The starting design was a 64-residue minibinder that laid two helices against a PASTA domain-containing protein from Mycolicibacterium diernhoferi. All structures and binding outcomes here came from computational prediction, and none was measured in an experiment.

Target sequence: MSVALAPAANAAPSVWVMPDLQGMNLAKAQELYSSTVGESGPWLEYISNAGPYAGSVRSLSVWQVCKQSPSPGRKINAKSWTAVAVNRPGQC

Starting design: SSAENIIDAMDIFQEIMDELGVDVDMSEFEDAIRELADLSREEIRRALEPLLREYIRRRRRRRR

The predicted pose of the binder on its target:
């Protein structure tokens, strides 16, 4: 396994900086989010107008991020509630 | 939209945590935040701040 793909540390980061996901395709937003917080960070929740879970998770590429919480640049940790409001492209 | 209102309410809760100098598990307030999300910013703050203050007070009481 290439250790260059993960932080090398005796303690994994426990605080991260919330990335800017606004306006991104949701699949790309999830990739950026995951690259920022890794496996130890809080799960990113997707919220749509049809409810907190708007269909197949496997359909991320059809959604656009309209808003996010926390705002870009905010510090987050494993307890943080991180979420994006999503809609069809152009519907924000 | 209702999704965006929930995001805004989450931001308001985070602002209150910053003002009070606390970092609590926000997910414990998820139901309250979702229920209040359609209200104005001022109304959301008036509802959430006392809930957070009470939560902090009860946590401190349980420490011996």
């Amino acid at each position: 396994m290439s250790v260059a793909l993960a932080p090398a540390a005796n303690a994994a980061p426990s605080v991260w900086v919330m990335p800017d996901l606004q306006g991104m395709n949701l699949a790309k937003a999830q990739e950026l989010y995951s690259s920022t917080v890794g496996e130890s960070g809080p799960w990113l929740e997707y919220i749509s107008n049809a409810g907190p879970y708007a269909g197949s998770v496997r359909s991320l590429s059809v959604w656009q991020v309209c808003k996010q919480s926390p705002s870009p640049g905010r510090k987050i940790n494993a307890k943080s509630w991180t979420a994006v409001a999503v809609n069809r492209p152009g519907q924000c | 939209s209702s999704a965006e209102n929930i995001i805004d309410a989450m931001d308001i809760f985070q602002e209150i945590m910053d003002e009070l100098g606390v970092d609590v598990d926000m997910s414990e307030f998820e139901d309250a935040i979702r229920e209040l999300a359609d209200l104005s910013r001022e109304e959301i703050r008036r509802a959430l701040e006392p809930l957070l203050r009470e939560y902090i007070r009860r946590r401190r009481r349980r420490r011996r």

The binder's first helix lay across the target's strands, with A3, I6, I7 and M10 supplying nonpolar contacts. Along the same helix, D8 and D18 formed salt bridges with target K67 and R74, while D11 and Q14 hydrogen-bonded to target S69. The second helix rested M26, E30 and I33 on target W81 and paired R34 with target E45. Each mutant was made from, and compared with, the current lead, initially this design.

The first mutant, E30M, replaced a glutamate that lay against target W81, close to the like charge of target E45. It ranked worse. Methionine still touched W81, but binder I33 lost that contact and binder R34 lost its salt bridge to E45. Those neighbouring losses may have outweighed any relief from charge repulsion.

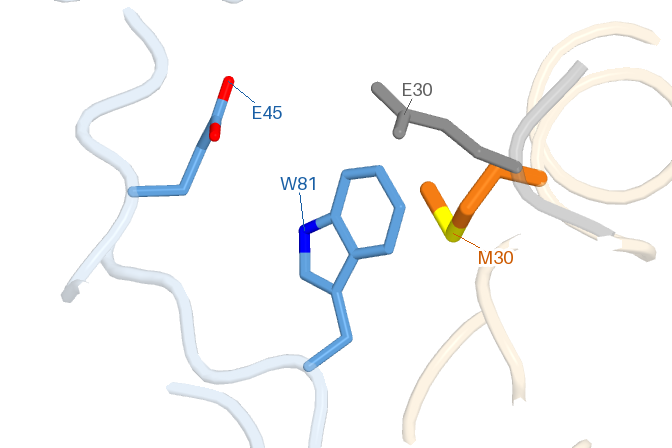
E30M beside target E45 and W81, with the old side chain in gray, the new one in orange and the target's residues in blue. Here and below, any dashes link polar atoms that lie close in one sampled model; the discussion ignores those that don't recur across predictions.

D11N changed the first-helix aspartate that hydrogen-bonded to target S69. Computed binding went up, and this mutant became the current lead. Asparagine kept the bond, packed against S69 and added a hydrogen bond to the backbone of target Q68, while binder D8 settled against target K67. An amide can donate hydrogen bonds as well as accept them, which probably suited the exposed edge of this strand.

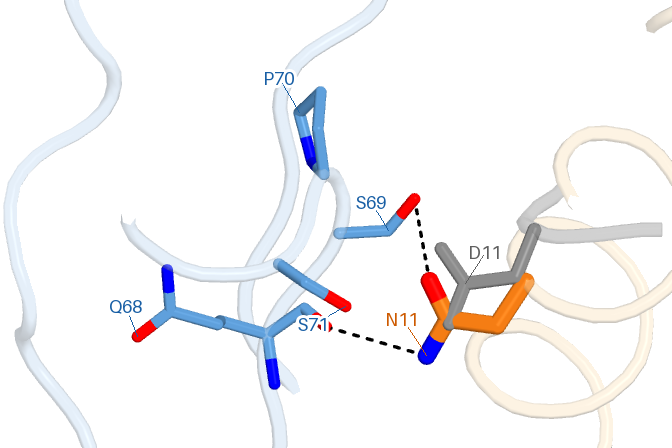
D11N with target Q68, S69, P70 and S71.

Near the binder's N-terminus, E4K reversed the charge of a residue resting on target C66 and K67. The edit was predicted to be tolerated, with no real gain, and was not kept. Lysine stayed against K67, left C66 and hydrogen-bonded to the backbone of target C92. Charge seemed to matter little here.

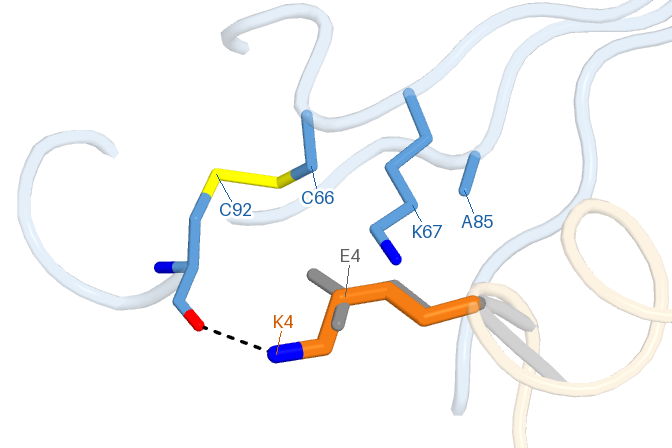
E4K with target C66, K67, A85 and C92.

A3W put the largest side chain in place of an alanine nestled against target I47, S48 and A85. The modelled interface deteriorated sharply. Tryptophan reached target N49 and V86 but left A85, and although binder I6 gained target W81, binder S1, E4 and D8 all lost contacts. The ring was probably too large to let the end of the helix sit as before.

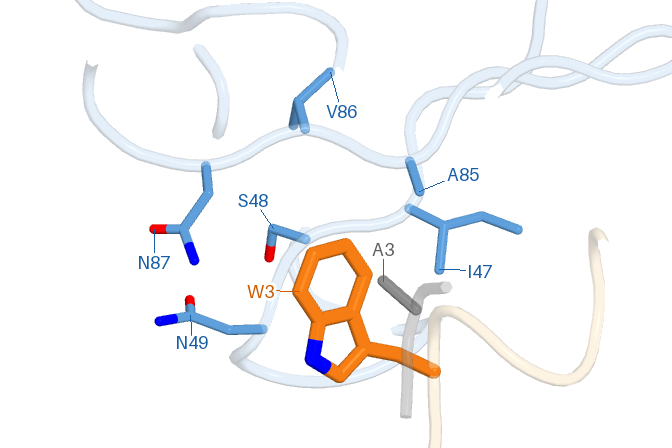
A3W among target I47, S48, N49, A85, V86 and N87.

In M17W, the edit fell on a first-helix methionine that only grazed target R74. This mutant came out behind in the prediction. Tryptophan made no lasting contact with the target, so the extra bulk bought nothing, though so small a change in contacts does not explain the decline.

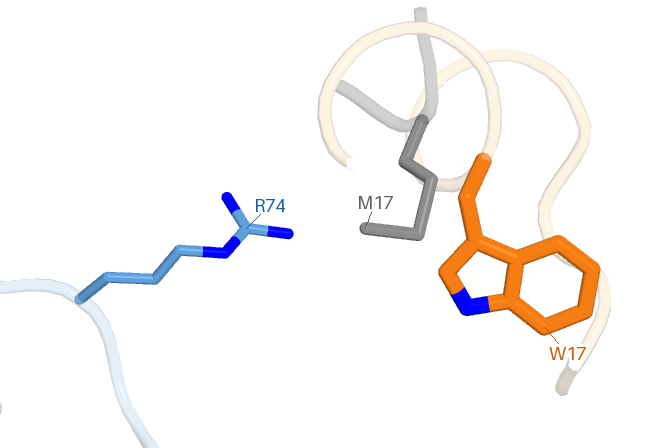
M17W near target R74.

I6G removed the first-helix side chain that leaned on target I47. Computed binding went down steeply. Glycine had no stable contact with the target. The likely cost was twofold, since a hydrophobic contact disappeared and glycine's flexibility tends to destabilize a helix.

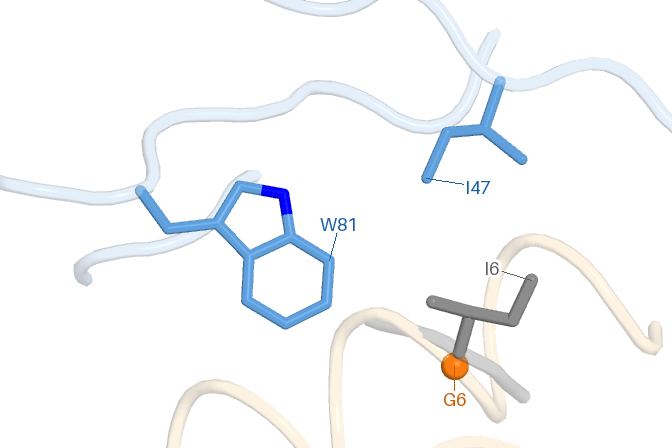
I6G with target I47 and W81.

E30Q returned to the glutamate beside target W81 and E45, exchanging its acid for an amide. The ranking was essentially unchanged, and the current lead kept E30. Glutamine held the W81 contact without the like-charge pairing. As neither neutral replacement helped, repulsion from E45 was probably a minor burden, and a polar side chain seemed to fit better than methionine.

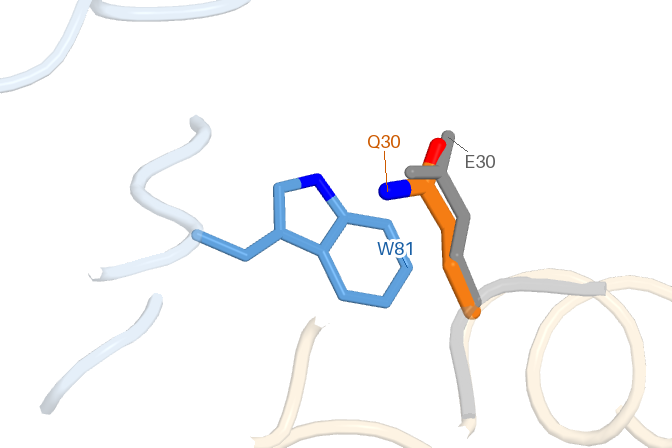
E30Q against target W81.

A3E introduced a charge at the alanine that sat against target I47, S48 and A85. It was predicted to be damaging. Glutamate kept those contacts and added hydrogen bonds to target N87 and the backbone of target N49, while binder S1 lost its bond to N49. The new bonds apparently could not pay for fitting a longer, charged group into a tight space.

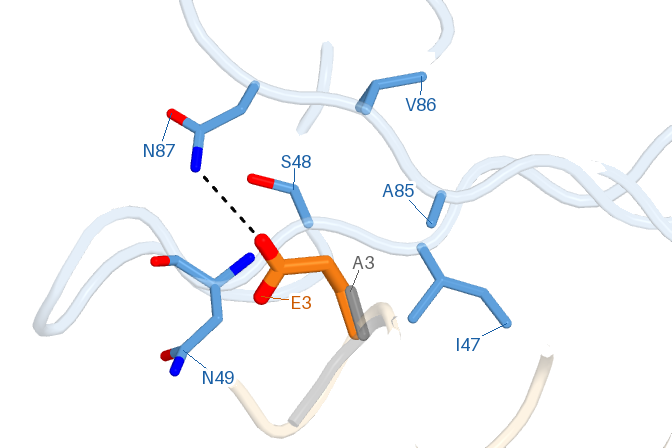
A3E among target I47, S48, N49, A85, V86 and N87.

D8W replaced the first-helix aspartate that lay against target K67 and formed a salt bridge with it. The mutant ranked far worse. An aromatic ring can stack against a lysine, but this tryptophan found no consistent partner on the target. Losing the charge pair with nothing in exchange was the likely cause.

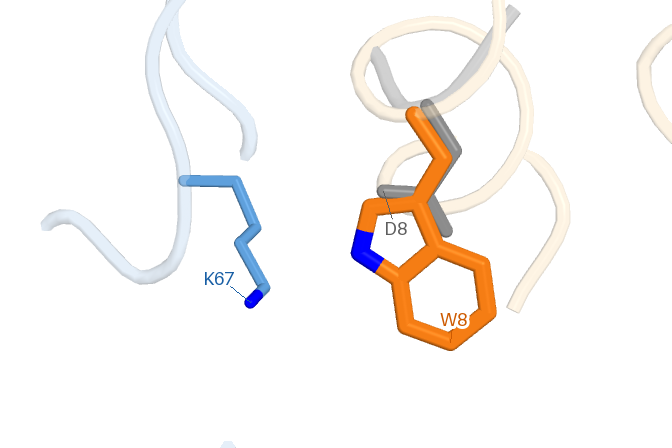
D8W near target K67.

With A3Y, a tyrosine took over the alanine's place against target I47, S48 and A85. It came out far behind in the prediction. The ring touched I47, S48 and N49 but not A85. Binder I6 again picked up target W81, while binder S1 and E4 lost target N49 and C66. The resemblance to the tryptophan mutant suggested the same crowding.

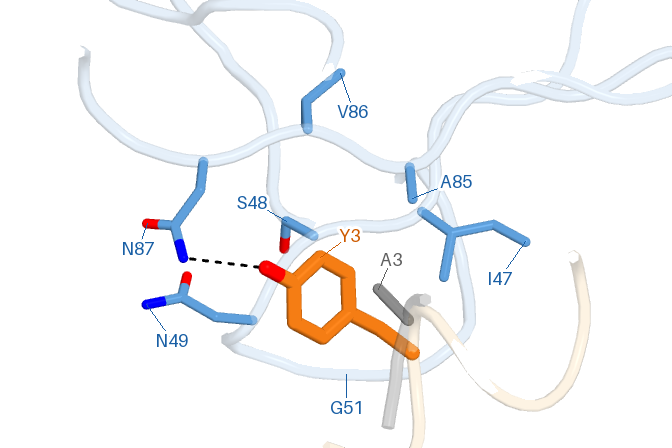
A3Y with target I47, S48, N49, G51, A85, V86 and N87.

On the second helix, S27R lengthened a serine that only brushed target K79 and W81. The modelled interface improved, and the edit joined N11 in the current lead. Arginine packed against W81, and binder Q14 gained a hydrogen bond to target R74. A long, positive side chain plausibly suited a spot with an aromatic ring to lie on and the acidic target E45 nearby.

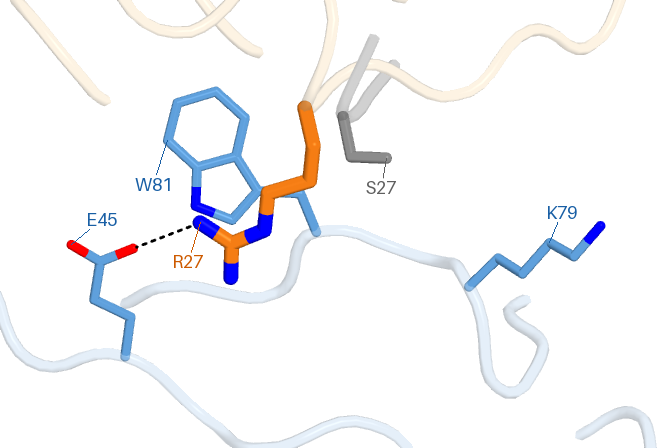
S27R with target E45, K79 and W81.

A3L enlarged the alanine that touched target I47, S48 and A85 and whose backbone hydrogen-bonded to target N49. Computed binding went down a long way. Leucine scarcely reached I47, binder S1 and S2 lost their bonds to N49, and binder E4 left target C66. Since even a nonpolar, helix-friendly residue fared badly, size looked like the main constraint.

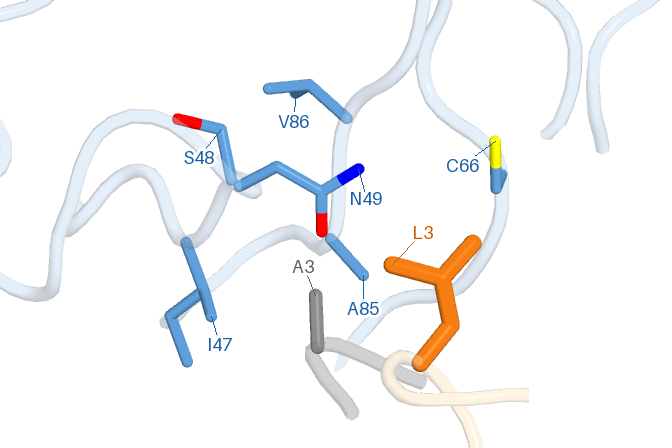
A3L with target I47, S48, N49, C66, A85 and V86.

Q14Y replaced a first-helix glutamine that hydrogen-bonded to target S69 and R74 and rested on target P70. The edit was predicted to be advantageous and was carried forward with N11 and R27. Tyrosine gave up those bonds but packed on both P70 and R74 and hydrogen-bonded to the backbone of target W81. Binder D23, in the loop, also regained a bond to target N77 seen in the starting design. The ring probably gave proline and arginine a broad face to lie against while its hydroxyl reached the backbone.

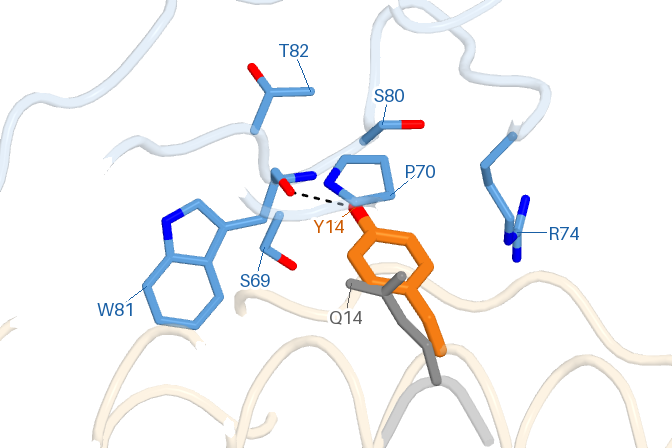
Q14Y with target S69, P70, R74, S80, W81 and T82.

Y14R then exchanged that tyrosine, with its contacts to target P70, R74 and the W81 backbone, for arginine. It ranked worse, so Y14 stayed. Arginine kept P70 and the backbone bond and added a bond to target S69, but it no longer touched R74, and binder D23 let go of target N77. The ring's packing was probably worth more than the added bond, and a positive charge near R74 may also have hurt.

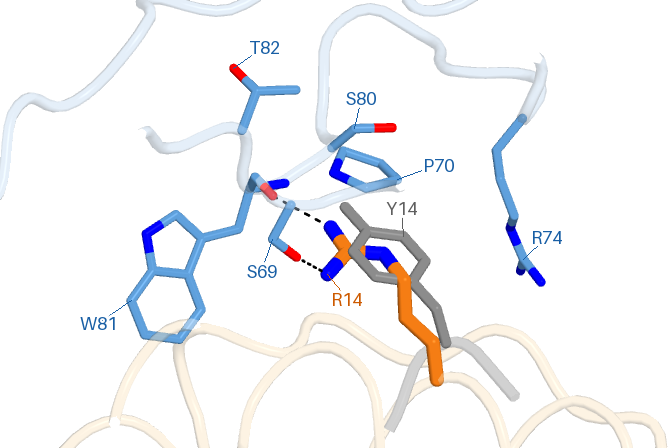
Y14R with target S69, P70, R74, S80, W81 and T82.

I7V trimmed a central isoleucine that spanned target K67, Q68 and S69 on one strand and A83, V84 and A85 on another. Computed binding held about level, and I7 was retained. Valine lost A83 and V84 but kept the rest, which suggested that a slightly smaller branched side chain still covered enough of the patch.

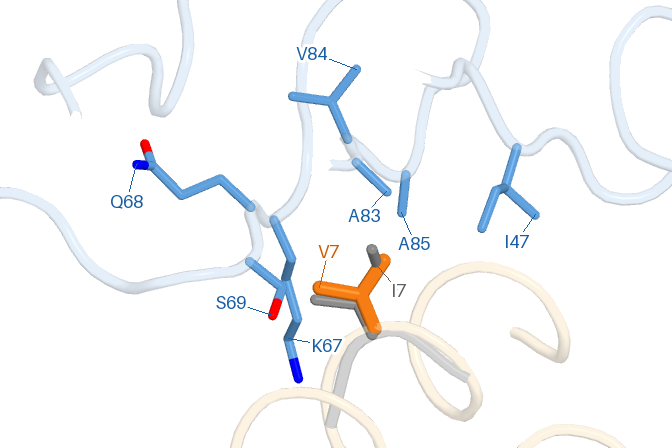
I7V over target I47, K67, Q68, S69, A83, V84 and A85.

R27Y replaced the arginine that, in the current lead, lay on target W81 and also formed a salt bridge with target E45. The swap was predicted to be tolerated but offered no advantage, so R27 remained. Tyrosine kept the W81 contact without the salt bridge. Covering W81 may therefore have mattered more than the charge pair.

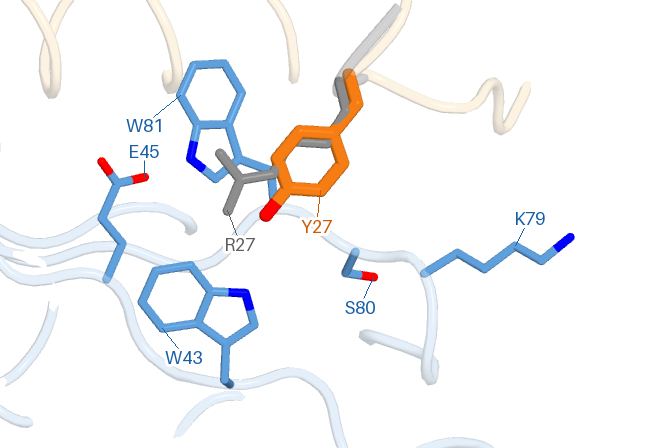
R27Y with target W43, E45, K79, S80 and W81.

M10F put an aromatic ring in place of the methionine that fitted among target S69, W81 and A83. The modelled interface deteriorated. Phenylalanine touched only W81, and while binder I7 gained that residue, binder R27 and I33 lost it. A rigid ring probably could not follow the surface as flexible methionine did, and disturbed the packing around W81.

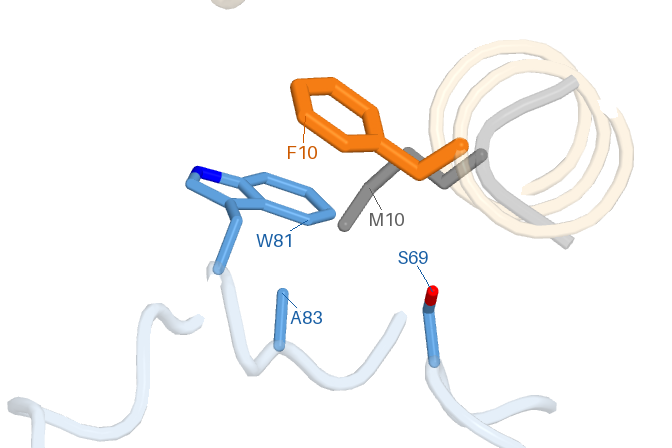
M10F with target S69, W81 and A83.

A3R placed a long, positive side chain at the alanine next to target I47, S48 and A85. It was predicted to be severely damaging. Arginine only skimmed I47, S48 and N49. Binder I6 and R34 gained target W81, but E4 lost target C66 and R27 lost its salt bridge to target E45. Changes so far from the edit suggested that the whole binder had shifted to make room.

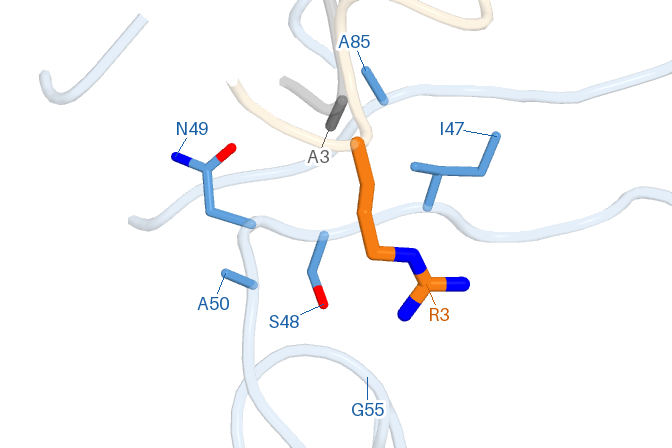
A3R with target I47, S48, N49, A50, G55 and A85.

The best design overall carried D11N, S27R and Q14Y. It ranked far better than the starting design, and its interface was predicted with confidence.

Final design: SSAENIIDAMNIFYEIMDELGVDVDMREFEDAIRELADLSREEIRRALEPLLREYIRRRRRRRR

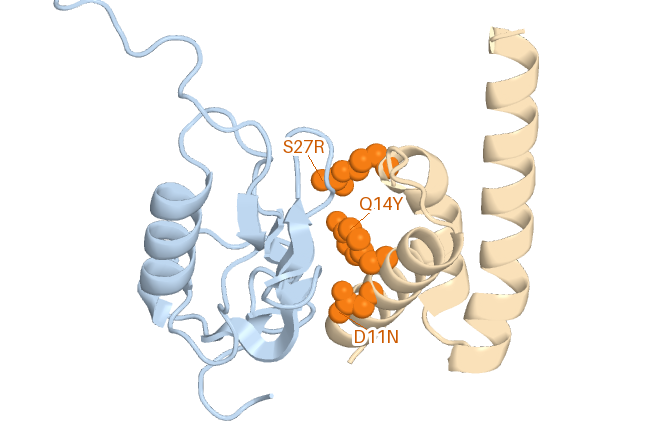
The final complex, with the target in pale blue, the binder in pale orange and the side chains that differ from the start as orange spheres.

Against this target, the predictions favored a first helix lying close to the strands. That called for a small alanine at binder position 3, a hydrophobic side chain at 6 against target I47, isoleucine or valine at 7, and a flexible methionine at 10 beside target W81. Around this core they favored aspartate at 8 for target K67, asparagine at 11 for the Q68 backbone and S69, and tyrosine at 14 against P70 and R74. On the second helix, they preferred a side chain at 27 large enough to cover target W81, either arginine or tyrosine, and a polar one at 30. Position 4 accepted either charge.

The predictions went against every larger residue tried at 3, glycine at 6, tryptophan at 8 or 17, phenylalanine at 10, arginine in place of tyrosine at 14, and methionine at 30. New contacts at an edited position were often no help when neighbouring residues lost theirs.